How do you get an antibody to cover a surface that is partly greasy and partly charged? This site on the retrotransposon gag domain-containing protein of Austropuccinia psidii MF-1 is mostly helical, with tyrosines and aliphatic side chains lying beside acidic groups that are costly to strip of water. Every structure and binding effect below is a computational prediction, with no experiment behind it.

The target sequence is: MDIQNESLSSEKEALKQLPEPSSWPKFSRTGEYDHMELIDYIYGLFIYVPSISDYWITARLNKAFKGHASIWYTKMKQIHGRRNWPWWKSEIIKEDSKGTWI

The starting antibody Fv is: VH: QVQLLQSGAELVRPGSSVKISCKASGYLRRYDFIHWVKQRPGQGLEWIGQISASGRLLHYNGNFRDKATLTADKSSSTAYMHLSSLTSEDSAVYFCARATRERPYMYYWGQGTLVTVSA VL: DIQMTQSPASLSVSVGETVTITCRASENISDKFIWYQQKQGKSPQLLVYAASNLVDGVPSRFSGSGSGTQYSLKINSLQSEDFGSYYCQHTKRPPVTFGAGTKLEIK

Here is the predicted structure of the unmutated complex.
Amino acid sequence: MDIQNESLSSEKEALKQLPEPSSWPKFSRTGEYDHMELIDYIYGLFIYVPSISDYWITARLNKAFKGHASIWYTKMKQIHGRRNWPWWKSEIIKEDSKGTWI
Amino acid sequence: QVQLLQSGAELVRPGSSVKISCKASGYLRRYDFIHWVKQRPGQGLEWIGQISASGRLLHYNGNFRDKATLTADKSSSTAYMHLSSLTSEDSAVYFCARATRERPYMYYWGQGTLVTVSA
Amino acid sequence: DIQMTQSPASLSVSVGETVTITCRASENISDKFIWYQQKQGKSPQLLVYAASNLVDGVPSRFSGSGSGTQYSLKINSLQSEDFGSYYCQHTKRPPVTFGAGTKLEIK
Repeated sequence: MDIQNESLSSEKEALKQLPEPSSWPKFSRTGEYDHMELIDYIYGLFIYVPSISDYWITARLNKAFKGHASIWYTKMKQIHGRRNWPWWKSEIIKEDSKGTWI
Repeated sequence: QVQLLQSGAELVRPGSSVKISCKASGYLRRYDFIHWVKQRPGQGLEWIGQISASGRLLHYNGNFRDKATLTADKSSSTAYMHLSSLTSEDSAVYFCARATRERPYMYYWGQGTLVTVSA
Repeated sequence: DIQMTQSPASLSVSVGETVTITCRASENISDKFIWYQQKQGKSPQLLVYAASNLVDGVPSRFSGSGSGTQYSLKINSLQSEDFGSYYCQHTKRPPVTFGAGTKLEIK
């Protein structure tokens, strides 16, 4: 059906416009790139390509973490499964306020 | 509403460069975008590119990749466009425009900066 | 890249007439579509966003319509302040492209 084919082609073109997920700045507990900059970067991706789906970004969020924060991310995904960006933003803010990032 | 204030008109020689500023009267969020648009006299609008206020997300129109360099200074809420190797084809009004999370399109526009390249 | 084909390039019309300006996208843009008005010597001003939503303060004689690849701006009962240039633009993804513009002139 033309609608389904257009939707797939349109998403493919939108994906070409994003920075490759492997190139995304990676957040850890330390360094200059803090949790609010991570949050701002991810929101920026949604503004940068308004047509991109929430799931496409959130399914690849592992690419935005390294070190102990990556361990935390993996655990959260295992426990809670698929979540949208507003949920992940809330958990990132909550975790930073606790200072644990494990 | 947020105002965007651009730097003043420039009269320059071929082969030189200019740097145009675009200052927001409020603060820029790091995920806000500043777009740049060219308009030659009596002509339509041409998108040059966009940059996030953090400077971490950029996209250039391919026609401008070797002409324009976009930067942003979050602490001063100012975006900049540097135009290099100017020719008469670069004579135009240049606009900045702001997109936000709530309005992810060019909703707020600066007043424009006239650049005249005169041999 | 998404191409925006805008027509007509110019219109010469009288106050009180109704005009329609059209814009065709090279692919489905799912109402991620904007109309601008630009008065001579001024910055573009947003009239319509998301294909059919009027910006606050835009007179009700303006209306946007369309879906998929075909979009239109209609101006009913044209007023003297409506003369100028009109541009369409998509908001689907970069690179951003504009229609070539429509110059609306007094007949």

Numbering runs sequentially along each chain, without an antibody numbering scheme. Binder residues are marked heavy or light, and each step is compared with the incumbent, the best design so far.

## Step 1: heavy R56L + P104W

Heavy Arg56 in CDR-H2 rests against target Tyr33 and Tyr41, while heavy Pro104 in CDR-H3 only grazes target Ile47 and Pro50. For the R56L + P104W variant, the predicted strength of binding shrinks. No reliable complex emerges, and the two mutations cannot be judged separately. The starting design remains the incumbent.

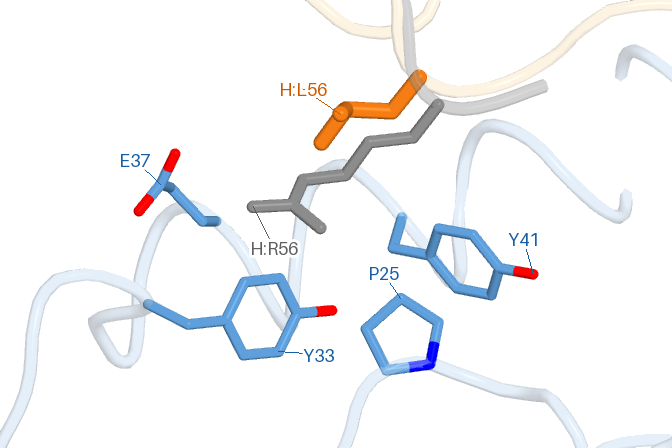
Heavy R56L is overlaid on the earlier design's pose, with the old side chain gray, the new one orange, and target Pro25, Tyr33, Glu37 and Tyr41 blue. Here and below, any dashes link polar atoms that lie close in one sampled model; the description keeps to bonds found in a majority of the models.

## Step 2: heavy T100N

Heavy Thr100 in CDR-H3 makes only glancing contact with target Ile47. Bearing T100N, the binder is predicted to bind less strongly, so threonine stays. The variant's placement is uncertain, and so slight a contact explains little, though the branched threonine may help shape the loop.

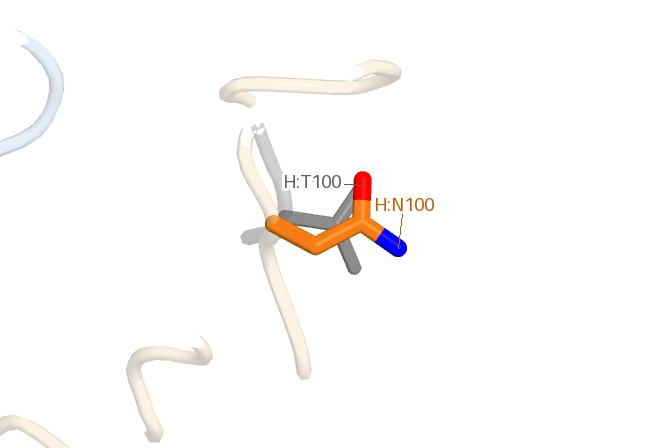
Heavy T100N is shown with no target residue near enough to draw.

## Step 3: light K92F

Light Lys92 in CDR-L3 hydrogen-bonds to target Ser10 and lies against target Ser51, which it also holds through backbone hydrogen bonds. The K92F change greatly increases predicted affinity and is carried forward.

Phenylalanine keeps the Ser51 interactions and gives up the Ser10 bond. Elsewhere, heavy Arg101 gains a salt bridge to target Asp40, heavy Arg56 and Leu57 leave target Tyr41, and heavy His59 loses its hydrogen bond to target Tyr48. Perhaps a ring is cheaper than a charge to bury beside those backbone bonds, but the local contacts hardly explain so large a gain.

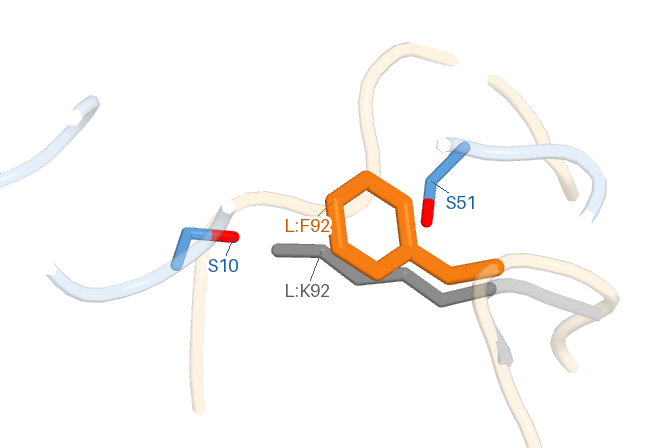
Light K92F is shown with target Ser10 and Ser51.

## Step 4: heavy L57V

Heavy Leu57 in CDR-H2 sits among target Pro19, Gly44, Leu45 and Tyr48. For the L57V variant, the computed strength of binding shrinks sharply, and leucine stays. There is no dependable structure to inspect. Valine is also hydrophobic, but it is shorter and branches nearer the backbone, so it probably cannot fill this patch.

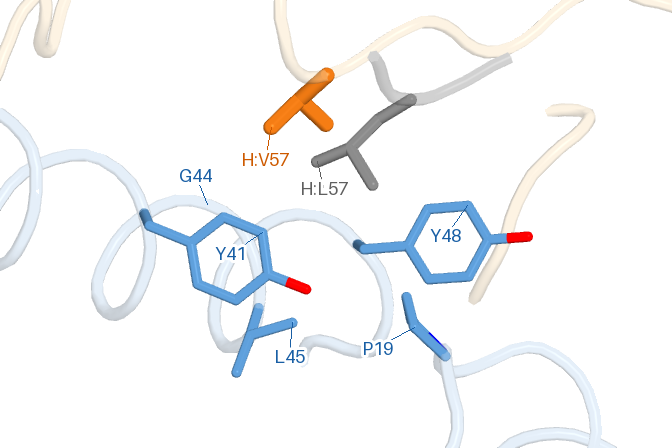
Heavy L57V is shown with target Pro19, Tyr41, Gly44, Leu45 and Tyr48.

## Step 5: light R93N

Light Arg93 in CDR-L3 lies along target Glu13 and Ala14, on a helix. With R93N, the binder is expected to bind far less strongly, so the incumbent stands. The variant cannot be placed with confidence. In this design, arginine's reach may help steady the loop against the helix.

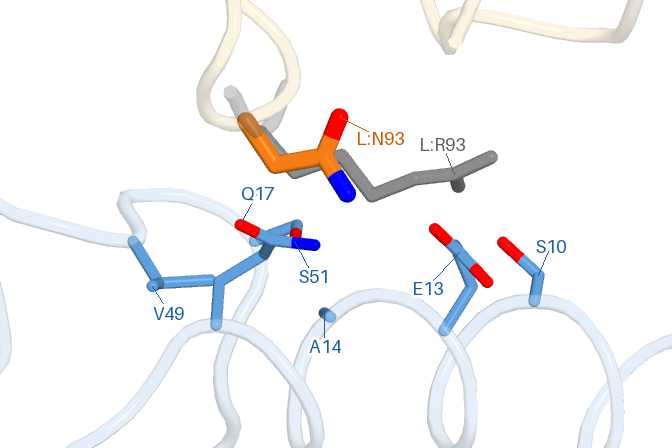
Light R93N is shown with target Ser10, Glu13, Ala14, Gln17, Val49 and Ser51.

## Step 6: light P94N

Light Pro94 in CDR-L3 touches target Gln17 and Val49. The P94N change increases modelled affinity, making this the new incumbent.

Asparagine hydrogen-bonds to target Gln17 through both its backbone and its side chain, and also bonds to the backbone of target Tyr48. Proline has neither a backbone NH nor a polar side chain, so the gain plausibly comes from satisfying polar groups that it could only sit beside.

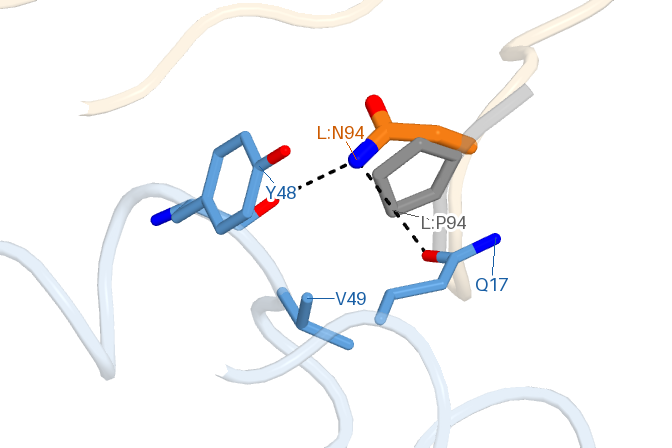
Light P94N is shown with target Gln17, Tyr48 and Val49.

## Step 7: light N94Y

Light Asn94 now links target Gln17 to the backbone of target Tyr48. For the N94Y variant, predicted binding falls steeply, and asparagine is retained. No trustworthy pose results. Tyrosine is probably too bulky here, with its hydroxyl too far out to replace the amide's hydrogen bonds.

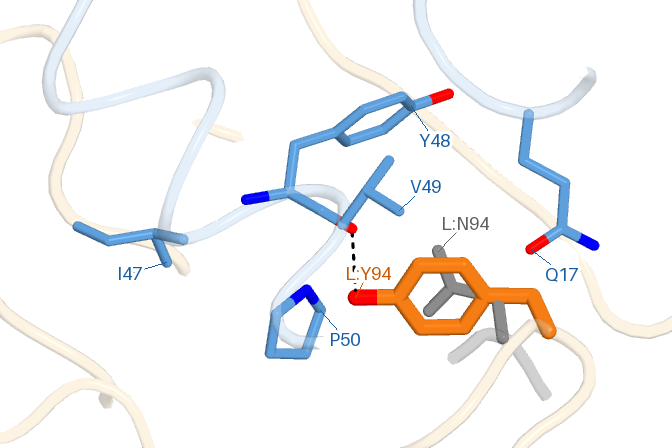
Light N94Y is shown with target Gln17, Ile47, Tyr48, Val49 and Pro50.

## Step 8: heavy R101V

Heavy Arg101 in CDR-H3 forms a salt bridge with target Asp40 and leans on target Tyr43, although it also approaches the like-charged target Lys89. Bearing R101V, the binder is predicted to bind less strongly, so arginine stays.

Valine contacts target Tyr43 and Ile47, and heavy Leu57 picks up target Gly44. Apparently the extra packing and the relief from repulsion do not repay the lost salt bridge.

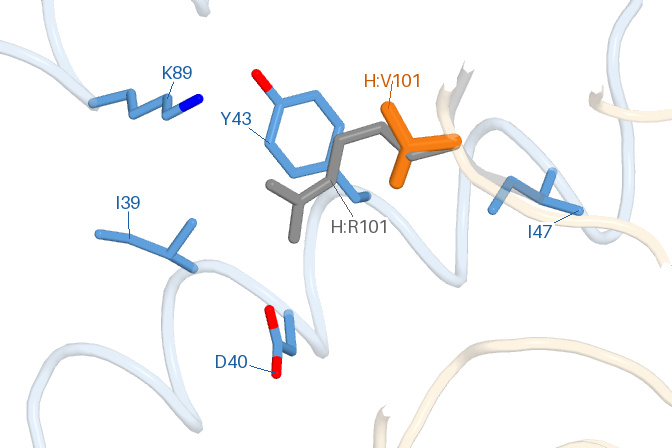
Heavy R101V is shown with target Ile39, Asp40, Tyr43, Ile47 and Lys89.

## Step 9: heavy L57K

In the incumbent, heavy Leu57 presses against target Pro19 and Tyr48. The L57K change greatly decreases computed affinity and is dropped. The bound arrangement is uncertain, but lysine has ample length, so the likely trouble is putting a charge on a nonpolar patch.

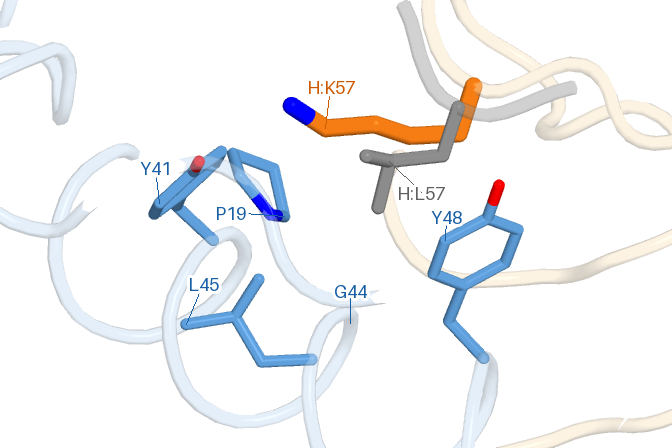
Heavy L57K is overlaid on the earlier design's pose, with target Pro19, Tyr41, Gly44, Leu45 and Tyr48.

## Step 10: light T91Y

Light Thr91 in CDR-L3 scarcely reaches target Pro50. For the T91Y variant, the predicted strength of binding grows, and it becomes the incumbent.

Tyrosine settles against that proline, as does light Lys32, while heavy Leu57 gains contact with target Gly44. Aromatic rings pair well with proline rings, and the larger residue probably closes a gap that threonine leaves open.

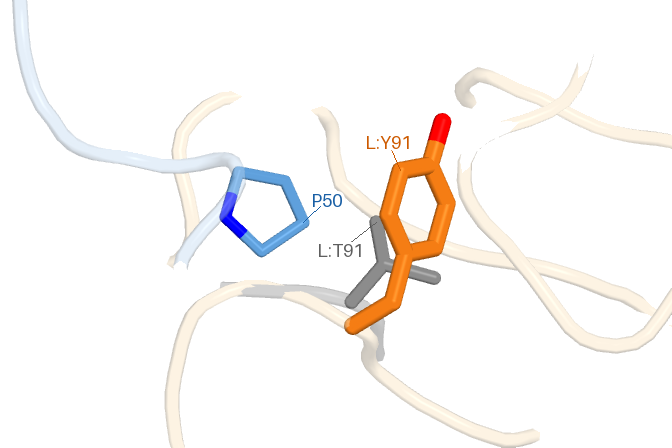
Light T91Y is shown with target Pro50.

## Step 11: heavy Y31S + light F92L

Heavy Tyr31 in CDR-H1 covers target Asp40, Tyr41 and Gly44. Light Phe92 touches target Ser10 and Ser51 and makes backbone hydrogen bonds to the latter. Bearing both mutations, the binder is expected to bind less strongly, so the incumbent holds.

The new serine contacts target Asp40 and Tyr43. The leucine still touches Ser10 and keeps a hydrogen bond to Ser51, but loses the packing and backbone-to-backbone pairing with Ser51. Among other shifts, light Asn94 loses its side-chain bond to target Gln17. A looser CDR-L3 could be responsible, though neither mutation is tested alone.

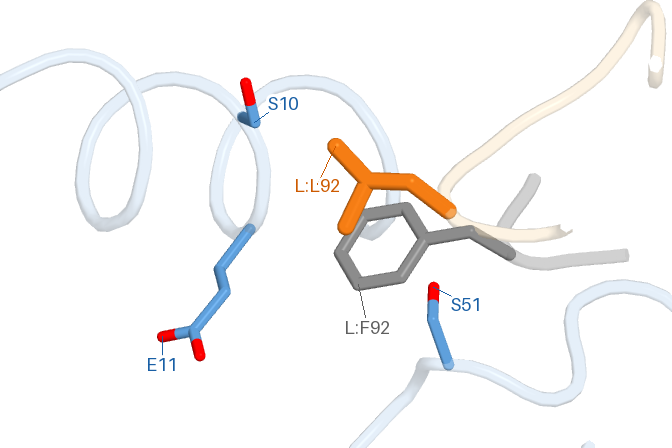
Light F92L is shown with target Ser10, Glu11 and Ser51.

## Step 12: light R93N

Light Arg93 now hydrogen-bonds to the backbone of target Ser10 and runs along target Glu13, Ala14 and Gln17. The R93N change leaves predicted affinity about the same, and the incumbent keeps its arginine.

Asparagine retains only the Gln17 contact, so the contacts do not explain this tolerance. The same mutation is very costly in step 5, which suggests that light Asn94 and Tyr91, both added since, make the loop less dependent on arginine.

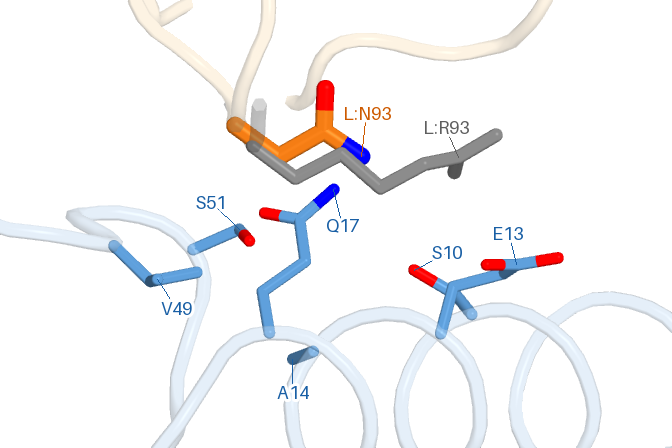
Light R93N is shown with target Ser10, Glu13, Ala14, Gln17, Val49 and Ser51.

## Step 13: heavy L57D

Heavy Leu57 is nestled against target Pro19, Gly44, Leu45 and Tyr48. For the L57D variant, the modelled strength of binding shrinks drastically, and leucine stays.

Aspartate merely brushes Tyr48. Heavy Arg30 also loses its salt bridge to target Asp40, heavy Phe33 leaves target Gly44, and light Phe92 loses its backbone pairing with target Ser51. Being both short and charged, aspartate seems to combine the drawbacks of valine and lysine.

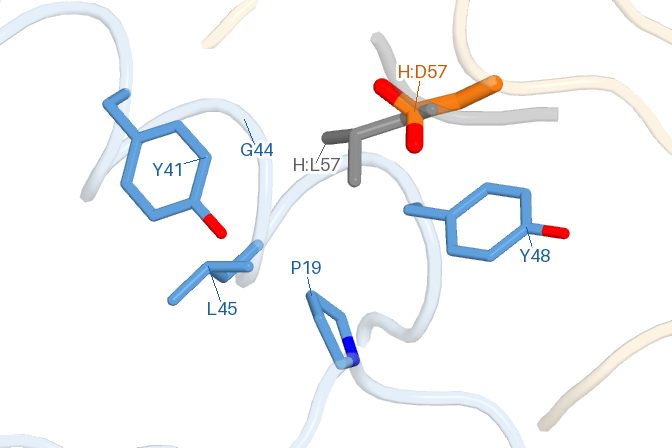
Heavy L57D is shown with target Pro19, Tyr41, Gly44, Leu45 and Tyr48.

## Step 14: heavy Y31S + light V96R

Heavy Tyr31 lies over target Asp40, Tyr41 and Gly44, while light Val96 in CDR-L3 has no consistent target contact. With both mutations, the binder is predicted to bind more strongly, and both are carried forward.

The arginine hydrogen-bonds to the backbones of target Ile47 and Tyr48 and touches target Pro50, while the serine again meets target Asp40 and Tyr43. Heavy Arg56 regains target Tyr41 and the light Asn28 backbone bonds to target Ser10, although light Asn94 loses its side-chain bond to target Gln17. Arginine suits the free carbonyls at a helix end, which may explain the gain, but the result belongs to the pair.

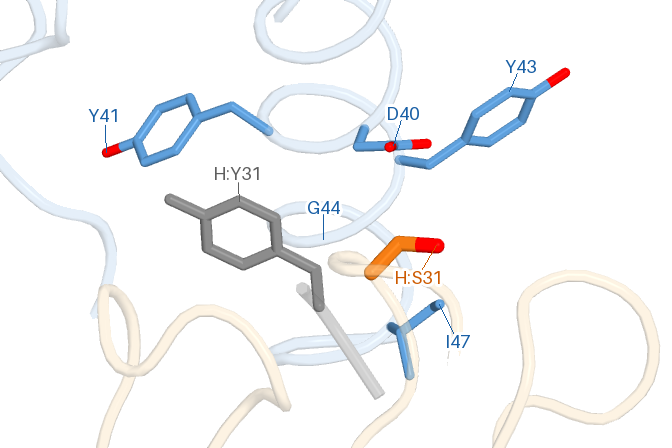
Heavy Y31S is shown with target Asp40, Tyr41, Tyr43, Gly44 and Ile47.

## Step 15: heavy R30K

Heavy Arg30 in CDR-H1 contacts target Glu37 and Asp40, forming a salt bridge with Asp40. The R30K change does not appreciably alter computed affinity, so arginine stays. Lysine touches the same residues and moves the bridge to Glu37, suggesting that either positive side chain serves this acidic patch.

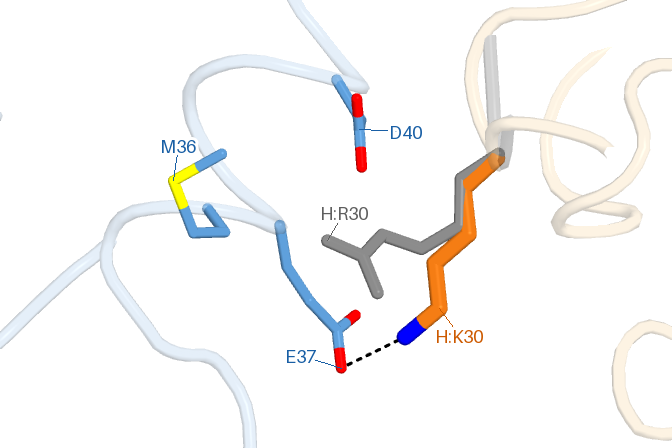
Heavy R30K is shown with target Met36, Glu37 and Asp40.

## What the predictions favor

The best design is the one from step 14, carrying heavy Y31S and light T91Y + K92F + P94N + V96R. Its interface is modelled with confidence, and its predicted binding is far better than that of the starting design.

Its sequence is: VH: QVQLLQSGAELVRPGSSVKISCKASGYLRRSDFIHWVKQRPGQGLEWIGQISASGRLLHYNGNFRDKATLTADKSSSTAYMHLSSLTSEDSAVYFCARATRERPYMYYWGQGTLVTVSA VL: DIQMTQSPASLSVSVGETVTITCRASENISDKFIWYQQKQGKSPQLLVYAASNLVDGVPSRFSGSGSGTQYSLKINSLQSEDFGSYYCQHYFRNPRTFGAGTKLEIK

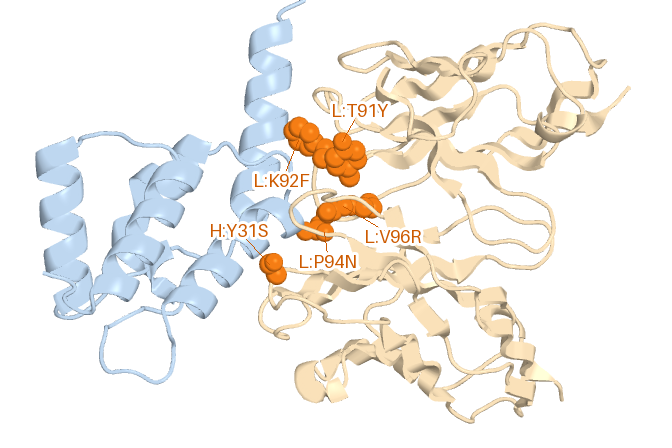
The whole final complex is shown with the target pale blue, the binder pale orange, and side chains that differ from the start as orange spheres.

On the heavy chain, the predictions favor leucine at 57, filling the nonpolar patch around target Pro19, Leu45 and Tyr48, with heavy Phe33 covering the same helix. They also favor positive charge facing target Glu37 and Asp40, from arginine at heavy 101 and either arginine or lysine at heavy 30.

On the light chain, they favor aromatic rings at 91 and 92 against target Pro50 and Ser51, and a compact hydrogen-bonding residue at 94. Arginine at light 96, reaching the target backbone, is favored in combination with serine at heavy 31.

They argue against shortening or charging heavy 57, putting a bulky ring at light 94, trading the heavy 101 salt bridge for a small hydrophobe, or placing asparagine at heavy 100. Arginine remains the safer choice at light 93, where asparagine is tolerated only after the neighboring positions have gained contacts of their own.